Mutating an antibody Fv against a DUF3224 domain-containing protein

The site on this DUF3224 domain-containing protein posed a mixed chemical problem. Its strands exposed a tryptophan, an arginine and stretches of backbone, while the neighbouring loops carried several acidic side chains. A binder had to cover the nonpolar surface without leaving buried polar groups unpaired.

Target: MDTTETITARFEVTGWDPEPLAGLDGDWVGAIVMRKRYTEGLVGESVAHFVSSGTEEGGRGYLAAERVTGALPDGRNGSFTVHHGALQHPDDPSAFGYIVPGTGTGDFAAFRGEARILHDERGPFFVLSLAG

Starting Fv: VH: QVQLKQSGPGLVQPSQSLSITCTVSGFSLDDYAVHWVRQSPGKGLEWLGLIIYEGITFYSPAFISRLSISEDNSKSQVFFKMNSLQADDTAIYFCARTDVFRPYINMDYWGQGTSVTVSS VL: DIVMTQSQKFMSTTVGDRVSITCKASQNVNTFVAWYQQKPGQSPKLLIYSASNRYTGVPDRFTGSGSGTDFTLTISNMQSEDLADYFCQQGLSSRDRTFGGGTKLEIK

Computed backbone of the complex, before any changes:
Amino acid sequence: MDTTETITARFEVTGWDPEPLAGLDGDWVGAIVMRKRYTEGLVGESVAHFVSSGTEEGGRGYLAAERVTGALPDGRNGSFTVHHGALQHPDDPSAFGYIVPGTGTGDFAAFRGEARILHDERGPFFVLSLAG
Amino acid sequence: QVQLKQSGPGLVQPSQSLSITCTVSGFSLDDYAVHWVRQSPGKGLEWLGLIIYEGITFYSPAFISRLSISEDNSKSQVFFKMNSLQADDTAIYFCARTDVFRPYINMDYWGQGTSVTVSS
Amino acid sequence: DIVMTQSQKFMSTTVGDRVSITCKASQNVNTFVAWYQQKPGQSPKLLIYSASNRYTGVPDRFTGSGSGTDFTLTISNMQSEDLADYFCQQGLSSRDRTFGGGTKLEIK
């Protein structure tokens, strides 16, 4: 299936706060609430709930559910949910992300497709590859 | 062999800037945030701010107008700069690390401290 | 700011005794409290995180307890090397990390 639209959305991280996890035995996983402000390509904000694991010796990874609310330059506005995650291991880096189908509101009601966090010299950004 | 080594002690004139370098070894700045904390007899321990991967910074509201934290990951260095120092900024300044994936552990390794005196 | 209050600035004790140092938060900080030990001329050293978890290498005579607003660091079987300043610290958010004023442990 060909992707019909790509949105590049730059963001800044505006919050990074631990969150308690009920029923946890030990400390093999932690939770963080990350807040973002989108400044270019999509203007808005998001809240992301991360669960992450790591050890002092190596193996690190996260999963996140993120709710984005904002507007595009063309005037479309609404919200949608992204699931994304990554491994941060020197020998086995990987990453994934997708817009959760059916979670969009307003002009984003039909949003679905891939979502990836990339970086350049200006910092982090989402690339949303919308499927039709 | 986790270490955070800070630049040496400093004497600073009032209204001038303070710069401290924290050089880290035994861990990656991609995996650990670096905090700055100062300690003075009158105010005790005060958290100043932190930097995490990709240059994300958070500053205490009390210091945000005059504090800048940056890093050079290729050199394993974190840079602390505070402007407009006054006499009550006299303190020992520390850098300390926090695991980005387990931030609830808090600051598990600290630098040796940099004694800063602000006097005429 | 969330204020962390250690009401006792000094505590006198004897080697072998049980000592409890208290810390009260001005609002609910869940379990996001750490305890540090600091000896003269040294940097703080992490003892306890998440209110009750001992950091690696910390002797089991150090225990932490509490949640919400009331927290306690207990040292059982006090040793001479435990004579130090002790600080609690809350880490509820990325913008508001505050320390208690400290409790200095002294020999009677």

All structures and binding effects described here were computed, and none was measured. Numbering is sequential along each chain. Binder residues are marked VH or VL, and unmarked residues belong to the target. The starting Fv served as the first running best.

Trial 1. VH Asp99 to Tyr was paired with VH Phe101 to Leu. The aspartate had formed a salt bridge with Arg60, and the phenylalanine had lain against Ser52, Ser53, Arg60, Gly61 and Gln88. Predicted effect on target binding: essentially none, so neither was kept. The tyrosine met Arg60 and hydrogen-bonded to Gln88, while the leucine reached Phe50 and Tyr62 and retained a backbone hydrogen bond to Ser52. Gains may have offset losses.

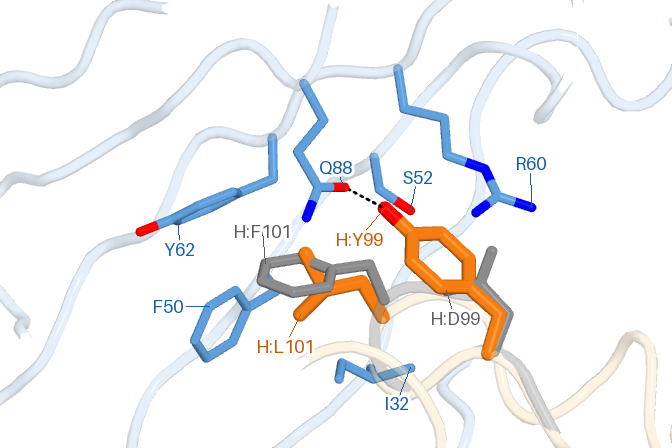
VH Asp99 to Tyr and VH Phe101 to Leu near Phe50, Arg60, Tyr62 and Gln88, with old side chains gray, new ones orange and target residues blue. Dashes in these pictures mark polar contacts in a single prediction; the discussion ignores those that don't recur across predictions.

Trial 2. VH Pro103 to Arg came with VH Ile105 to Leu. The proline had rested on Trp16 and Ile32, and the isoleucine had grazed Asp27. With these mutations, the binder was predicted to bind more avidly, and it became the running best. VH Arg103 formed salt bridges with Asp27 and Glu56, neighbouring VH Arg102 gained packing, and VH Leu105 only brushed Pro18. Charge pairing seemed the likeliest reason, although neither mutation was tested alone.

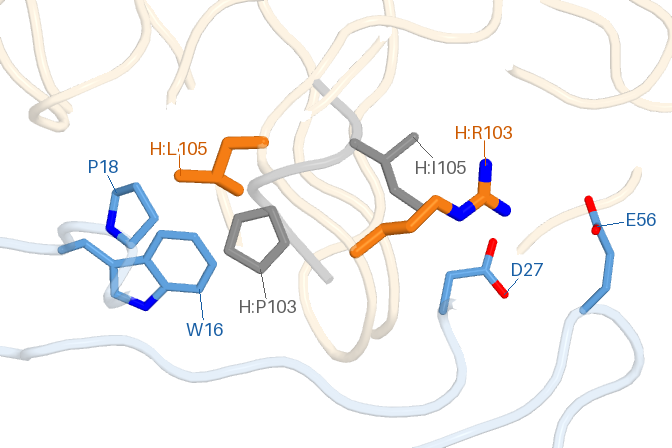
VH Pro103 to Arg and VH Ile105 to Leu, with Trp16, Pro18, Asp27 and Glu56.

Trial 3. VH Arg102 to Phe accompanied VL Ser94 to Arg. The arginine had paired with Asp27 and Glu56, and the serine had hydrogen-bonded with Trp16 and Asp17. Binding was expected to fall sharply, and both were dropped. No reliable complex emerged, so lost charge pairing and crowding near Trp16 remained conjectures.

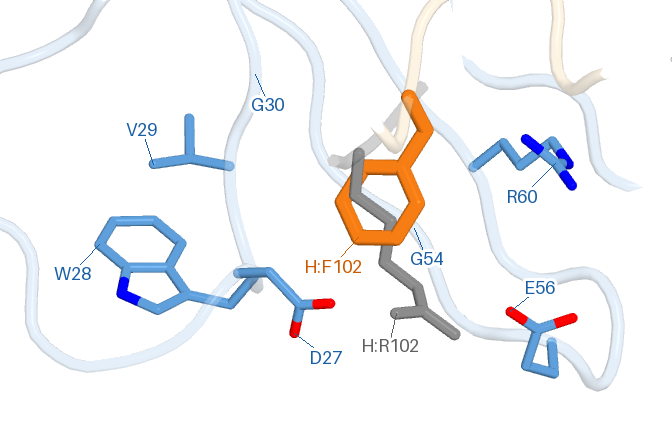
VH Arg102 to Phe, with Asp27, Trp28, Glu56 and Arg60.

Trial 4. VH Phe58 to Gly joined VH Arg103 to Tyr. The phenylalanine had covered Val13 through Trp16, and the arginine had bridged Asp27 and Glu56. The pair made for a worse predicted binder and was discarded. Glycine made no lasting contact, while tyrosine settled against Trp16, Pro18 and Gly30 through Ile32. That packing apparently could not repay the lost ring and salt bridges.

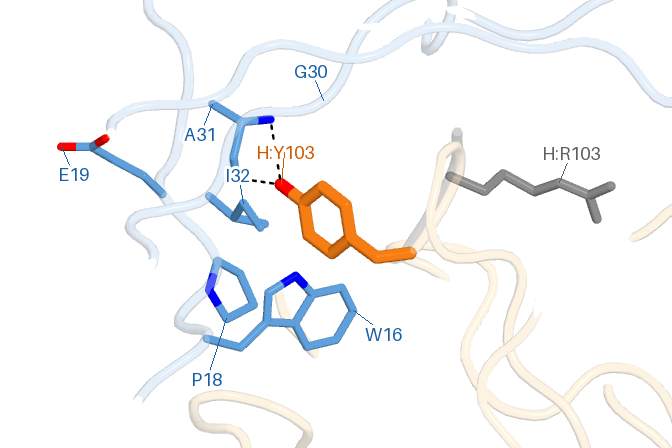
VH Arg103 to Tyr, with Trp16, Pro18, Ala31 and Ile32.

Trial 5. VH Phe58 to Leu and VL Phe32 to Met replaced rings lying on Val13 through Trp16 and Pro18 through Pro20, respectively. Set against the running best, the variant's computed binding was inferior, and it was dropped. Methionine kept the same partners, but leucine held only Thr14 and Trp16. Reduced strand coverage was a plausible cause.

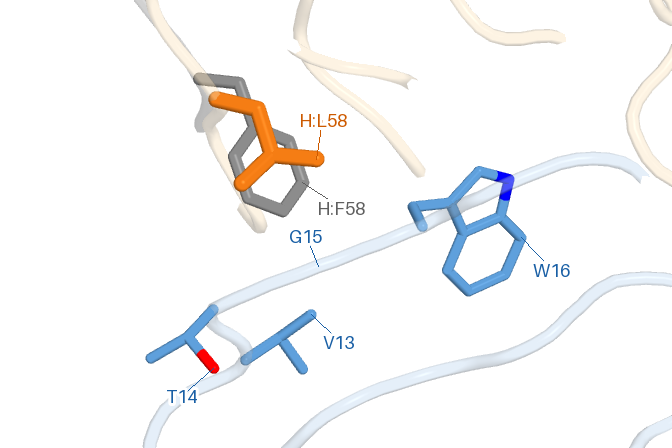
VH Phe58 to Leu, with Val13 through Trp16.

Trial 6. VH Phe101 to Ala was combined with VL Asn30 to Phe. The ring had contacted Ser52, Arg60, Gly61 and Gln88, and the asparagine had skimmed Pro20. Modelled effect on binding: about neutral, leaving the running best unchanged. Alanine preserved backbone hydrogen bonds to Gly30 and Ser52, and VL Phe30 leaned on Pro20. Either the old ring was dispensable or the new one compensated.

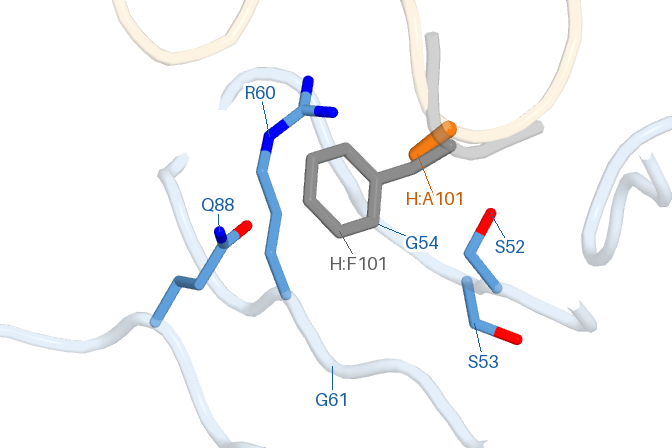
VH Phe101 to Ala, with Ser52, Arg60 and Gln88.

Trial 7. VH Arg97 to Glu reversed a charge in marginal contact with Glu56. With this mutation, the binder was expected to bind less avidly, so arginine stayed. Glutamate found no stable partner, VH Val100 lost its packing against Trp16, and VH Arg102 lost packing against Asp27 and Trp28. Repulsion from the acidic surface may have displaced the binder's loop.

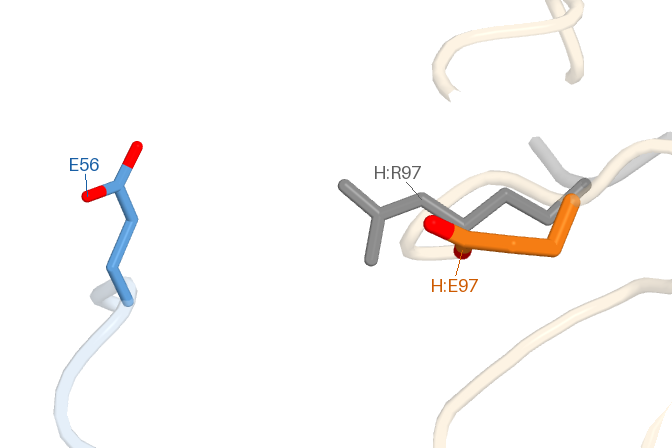
VH Arg97 to Glu, with Glu56.

Trial 8. VH Glu54 to Asp came with VH Phe101 to Tyr. The glutamate had touched and hydrogen-bonded to His119, and the ring had sat among Ser52, Arg60, Gly61 and Gln88. Binding was predicted to rise, and both entered the running best. The shorter acid kept the His119 bond, while tyrosine retained the ring's contacts and added a hydrogen bond to Gln88. Either could have supplied the gain.

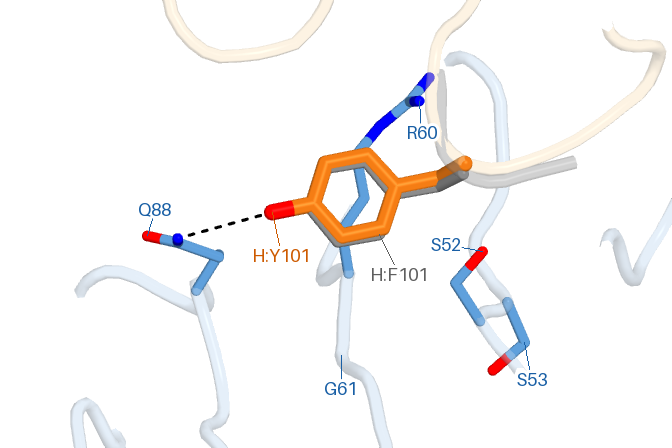
VH Phe101 to Tyr, with Ser52, Arg60, Gly61 and Gln88.

Trial 9. VH Arg97 to Phe was paired with VL Leu92 to Val. In the running best, the arginine had formed a salt bridge with Glu56, while the leucine had scarcely reached Asp17 and Pro18. These mutations made for a worse modelled binder and were rejected. Phenylalanine made no consistent contact and valine remained peripheral, suggesting that the lost positive charge mattered.

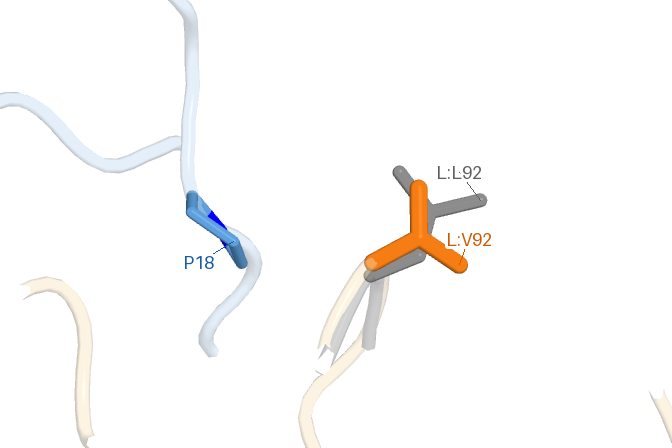
VL Leu92 to Val, with Pro18.

Trial 10. VL Phe32 to Ile replaced the ring over Pro18, Glu19 and Pro20. Compared with the running best, the variant's predicted binding was superior, and it was carried forward. Isoleucine held both prolines, VH Tyr104 shifted onto Pro20, and VH Arg103 and VL Tyr49 gained hydrogen bonds to the backbones of Val29 and Asp27, respectively. The compact, branched side chain probably let its neighbours settle more closely.

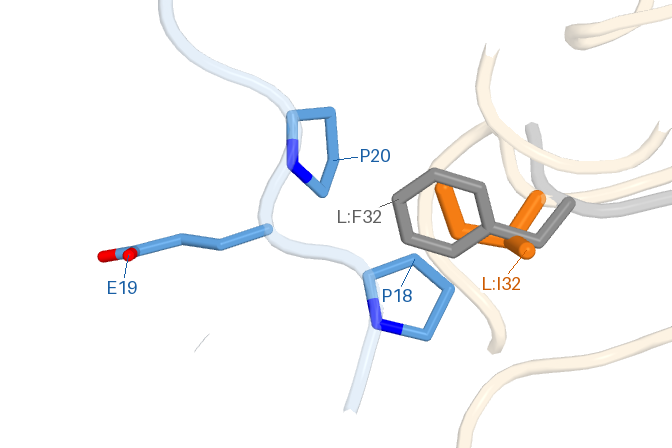
VL Phe32 to Ile, with Pro18, Glu19 and Pro20.

Trial 11. VH Tyr101 to Phe removed the hydroxyl bonded to Gln88, and VL Ile32 to Val trimmed the side chain on Pro18 and Pro20. Computed effect on binding: little or none, so the running best stood. Valine reached both prolines, and phenylalanine kept the packing while adding a backbone bond with Ser53. The hydroxyl therefore appeared inessential.

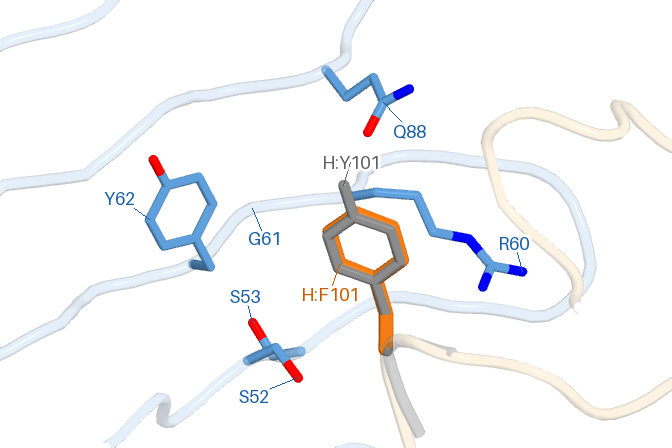
VH Tyr101 to Phe, with Ser52, Ser53, Arg60 and Gln88.

Trial 12. VH Tyr101 to Val altered a residue whose ring had reached Gly61 and Gln88 and whose backbone had bonded to Gly30 and Ser52. With valine, the binder was predicted to bind less avidly, and tyrosine stayed. Valine touched Ser52, Ser53 and Arg60 but lost both backbone bonds. Since alanine had kept them, branching beside the backbone may have mattered more than size.

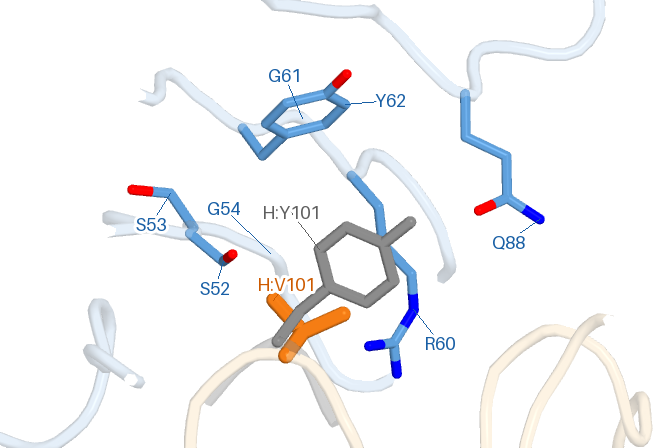
VH Tyr101 to Val, with Ser52, Ser53, Arg60 and Gln88.

Trial 13. VL Gly91 to Leu added bulk at a position just within reach of Pro18. Binding was expected to hold, and glycine was retained. Leucine likewise only grazed Pro18. VH Ala33 and VH Leu105 gained packing against Trp16, but VL Tyr49 lost its bond to the Asp27 backbone, perhaps an even trade.

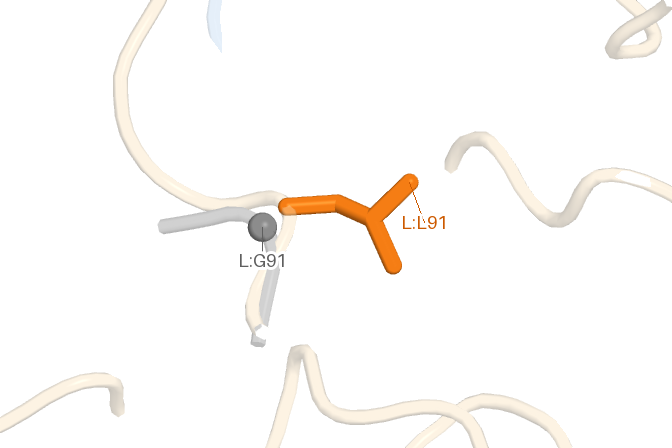
VL Gly91 to Leu, with no target residue near enough to be drawn.

Trial 14. VH Asp54 to Glu accompanied VH Arg102 to Leu. The aspartate had bonded to His119, and the arginine had engaged Glu56 and the Asp27 backbone. The pair made for a far worse predicted binder and was discarded. Glutamate still held His119. Leucine lay against Trp28, Val29 and Ser53 without replacing the arginine's polar bonds, the likelier source of the loss.

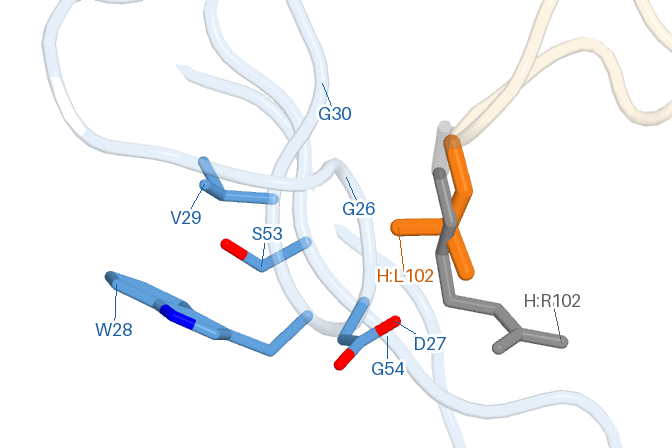
VH Arg102 to Leu, with Asp27, Trp28, Val29 and Ser53.

Trial 15. VH Asp54 to Glu was combined with VH Asp99 to Gly. These aspartates had paired with His119 and Arg60, respectively. Beside the running best, the variant's modelled binding was inferior, and it was dropped. Glutamate kept His119, glycine only brushed Trp16, and VH Tyr32 also lost hold of Arg60. Because tyrosine at VH position 99 had been tolerated in trial 1, lost Arg60 contact or added flexibility seemed likelier causes than charge alone, though the glutamate may have contributed.

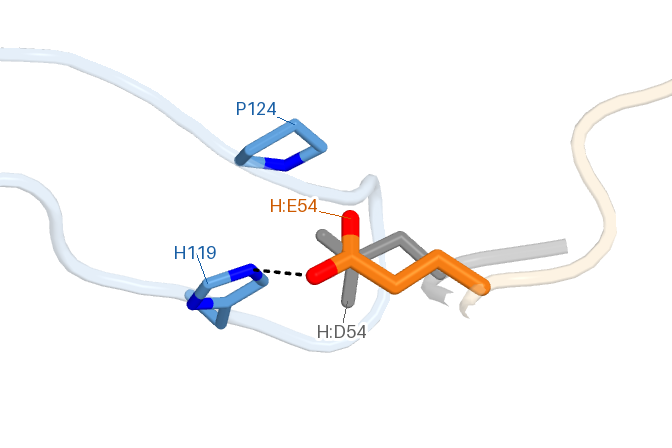
VH Asp54 to Glu, with His119 and Pro124.

The overall best was the design from trial 10, which was predicted to bind far better than the start, in a confidently modelled complex. It carried VH Glu54 to Asp, VH Phe101 to Tyr, VH Pro103 to Arg, VH Ile105 to Leu and VL Phe32 to Ile.

Final Fv: VH: QVQLKQSGPGLVQPSQSLSITCTVSGFSLDDYAVHWVRQSPGKGLEWLGLIIYDGITFYSPAFISRLSISEDNSKSQVFFKMNSLQADDTAIYFCARTDVYRRYLNMDYWGQGTSVTVSS VL: DIVMTQSQKFMSTTVGDRVSITCKASQNVNTIVAWYQQKPGQSPKLLIYSASNRYTGVPDRFTGSGSGTDFTLTISNMQSEDLADYFCQQGLSSRDRTFGGGTKLEIK

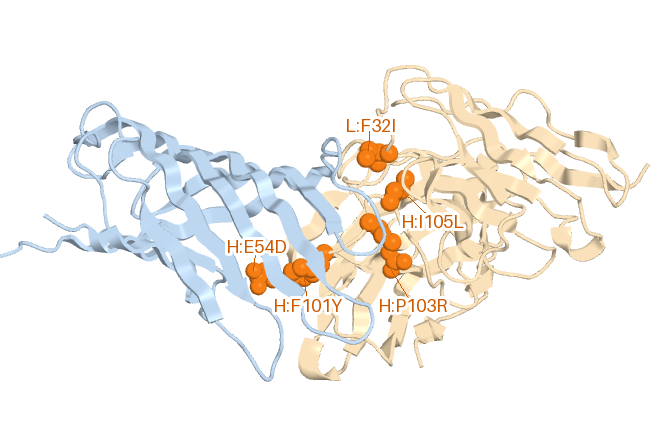
The whole final complex, with the target pale blue, the binder pale orange and side chains that differ from the start as orange spheres.

The predictions favored arginines at VH 97, 102 and 103 facing the acidic patch of Asp27 and Glu56, with VH Asp99 engaging Arg60. At VH 101 they favored a residue that preserved backbone bonding to Ser52, such as tyrosine or phenylalanine. They also favored a compact, branched hydrophobe at VL 32 against Pro18 and Pro20 and, on evidence from paired mutations only, an aromatic ring at VH 58 along Thr14 through Trp16 and aspartate at VH 54 beside His119. The changes to avoid were acidic or hydrophobic replacements for those arginines, especially VH Arg102, along with valine at VH 101, smaller residues at VH 58 and probably glycine at VH 99.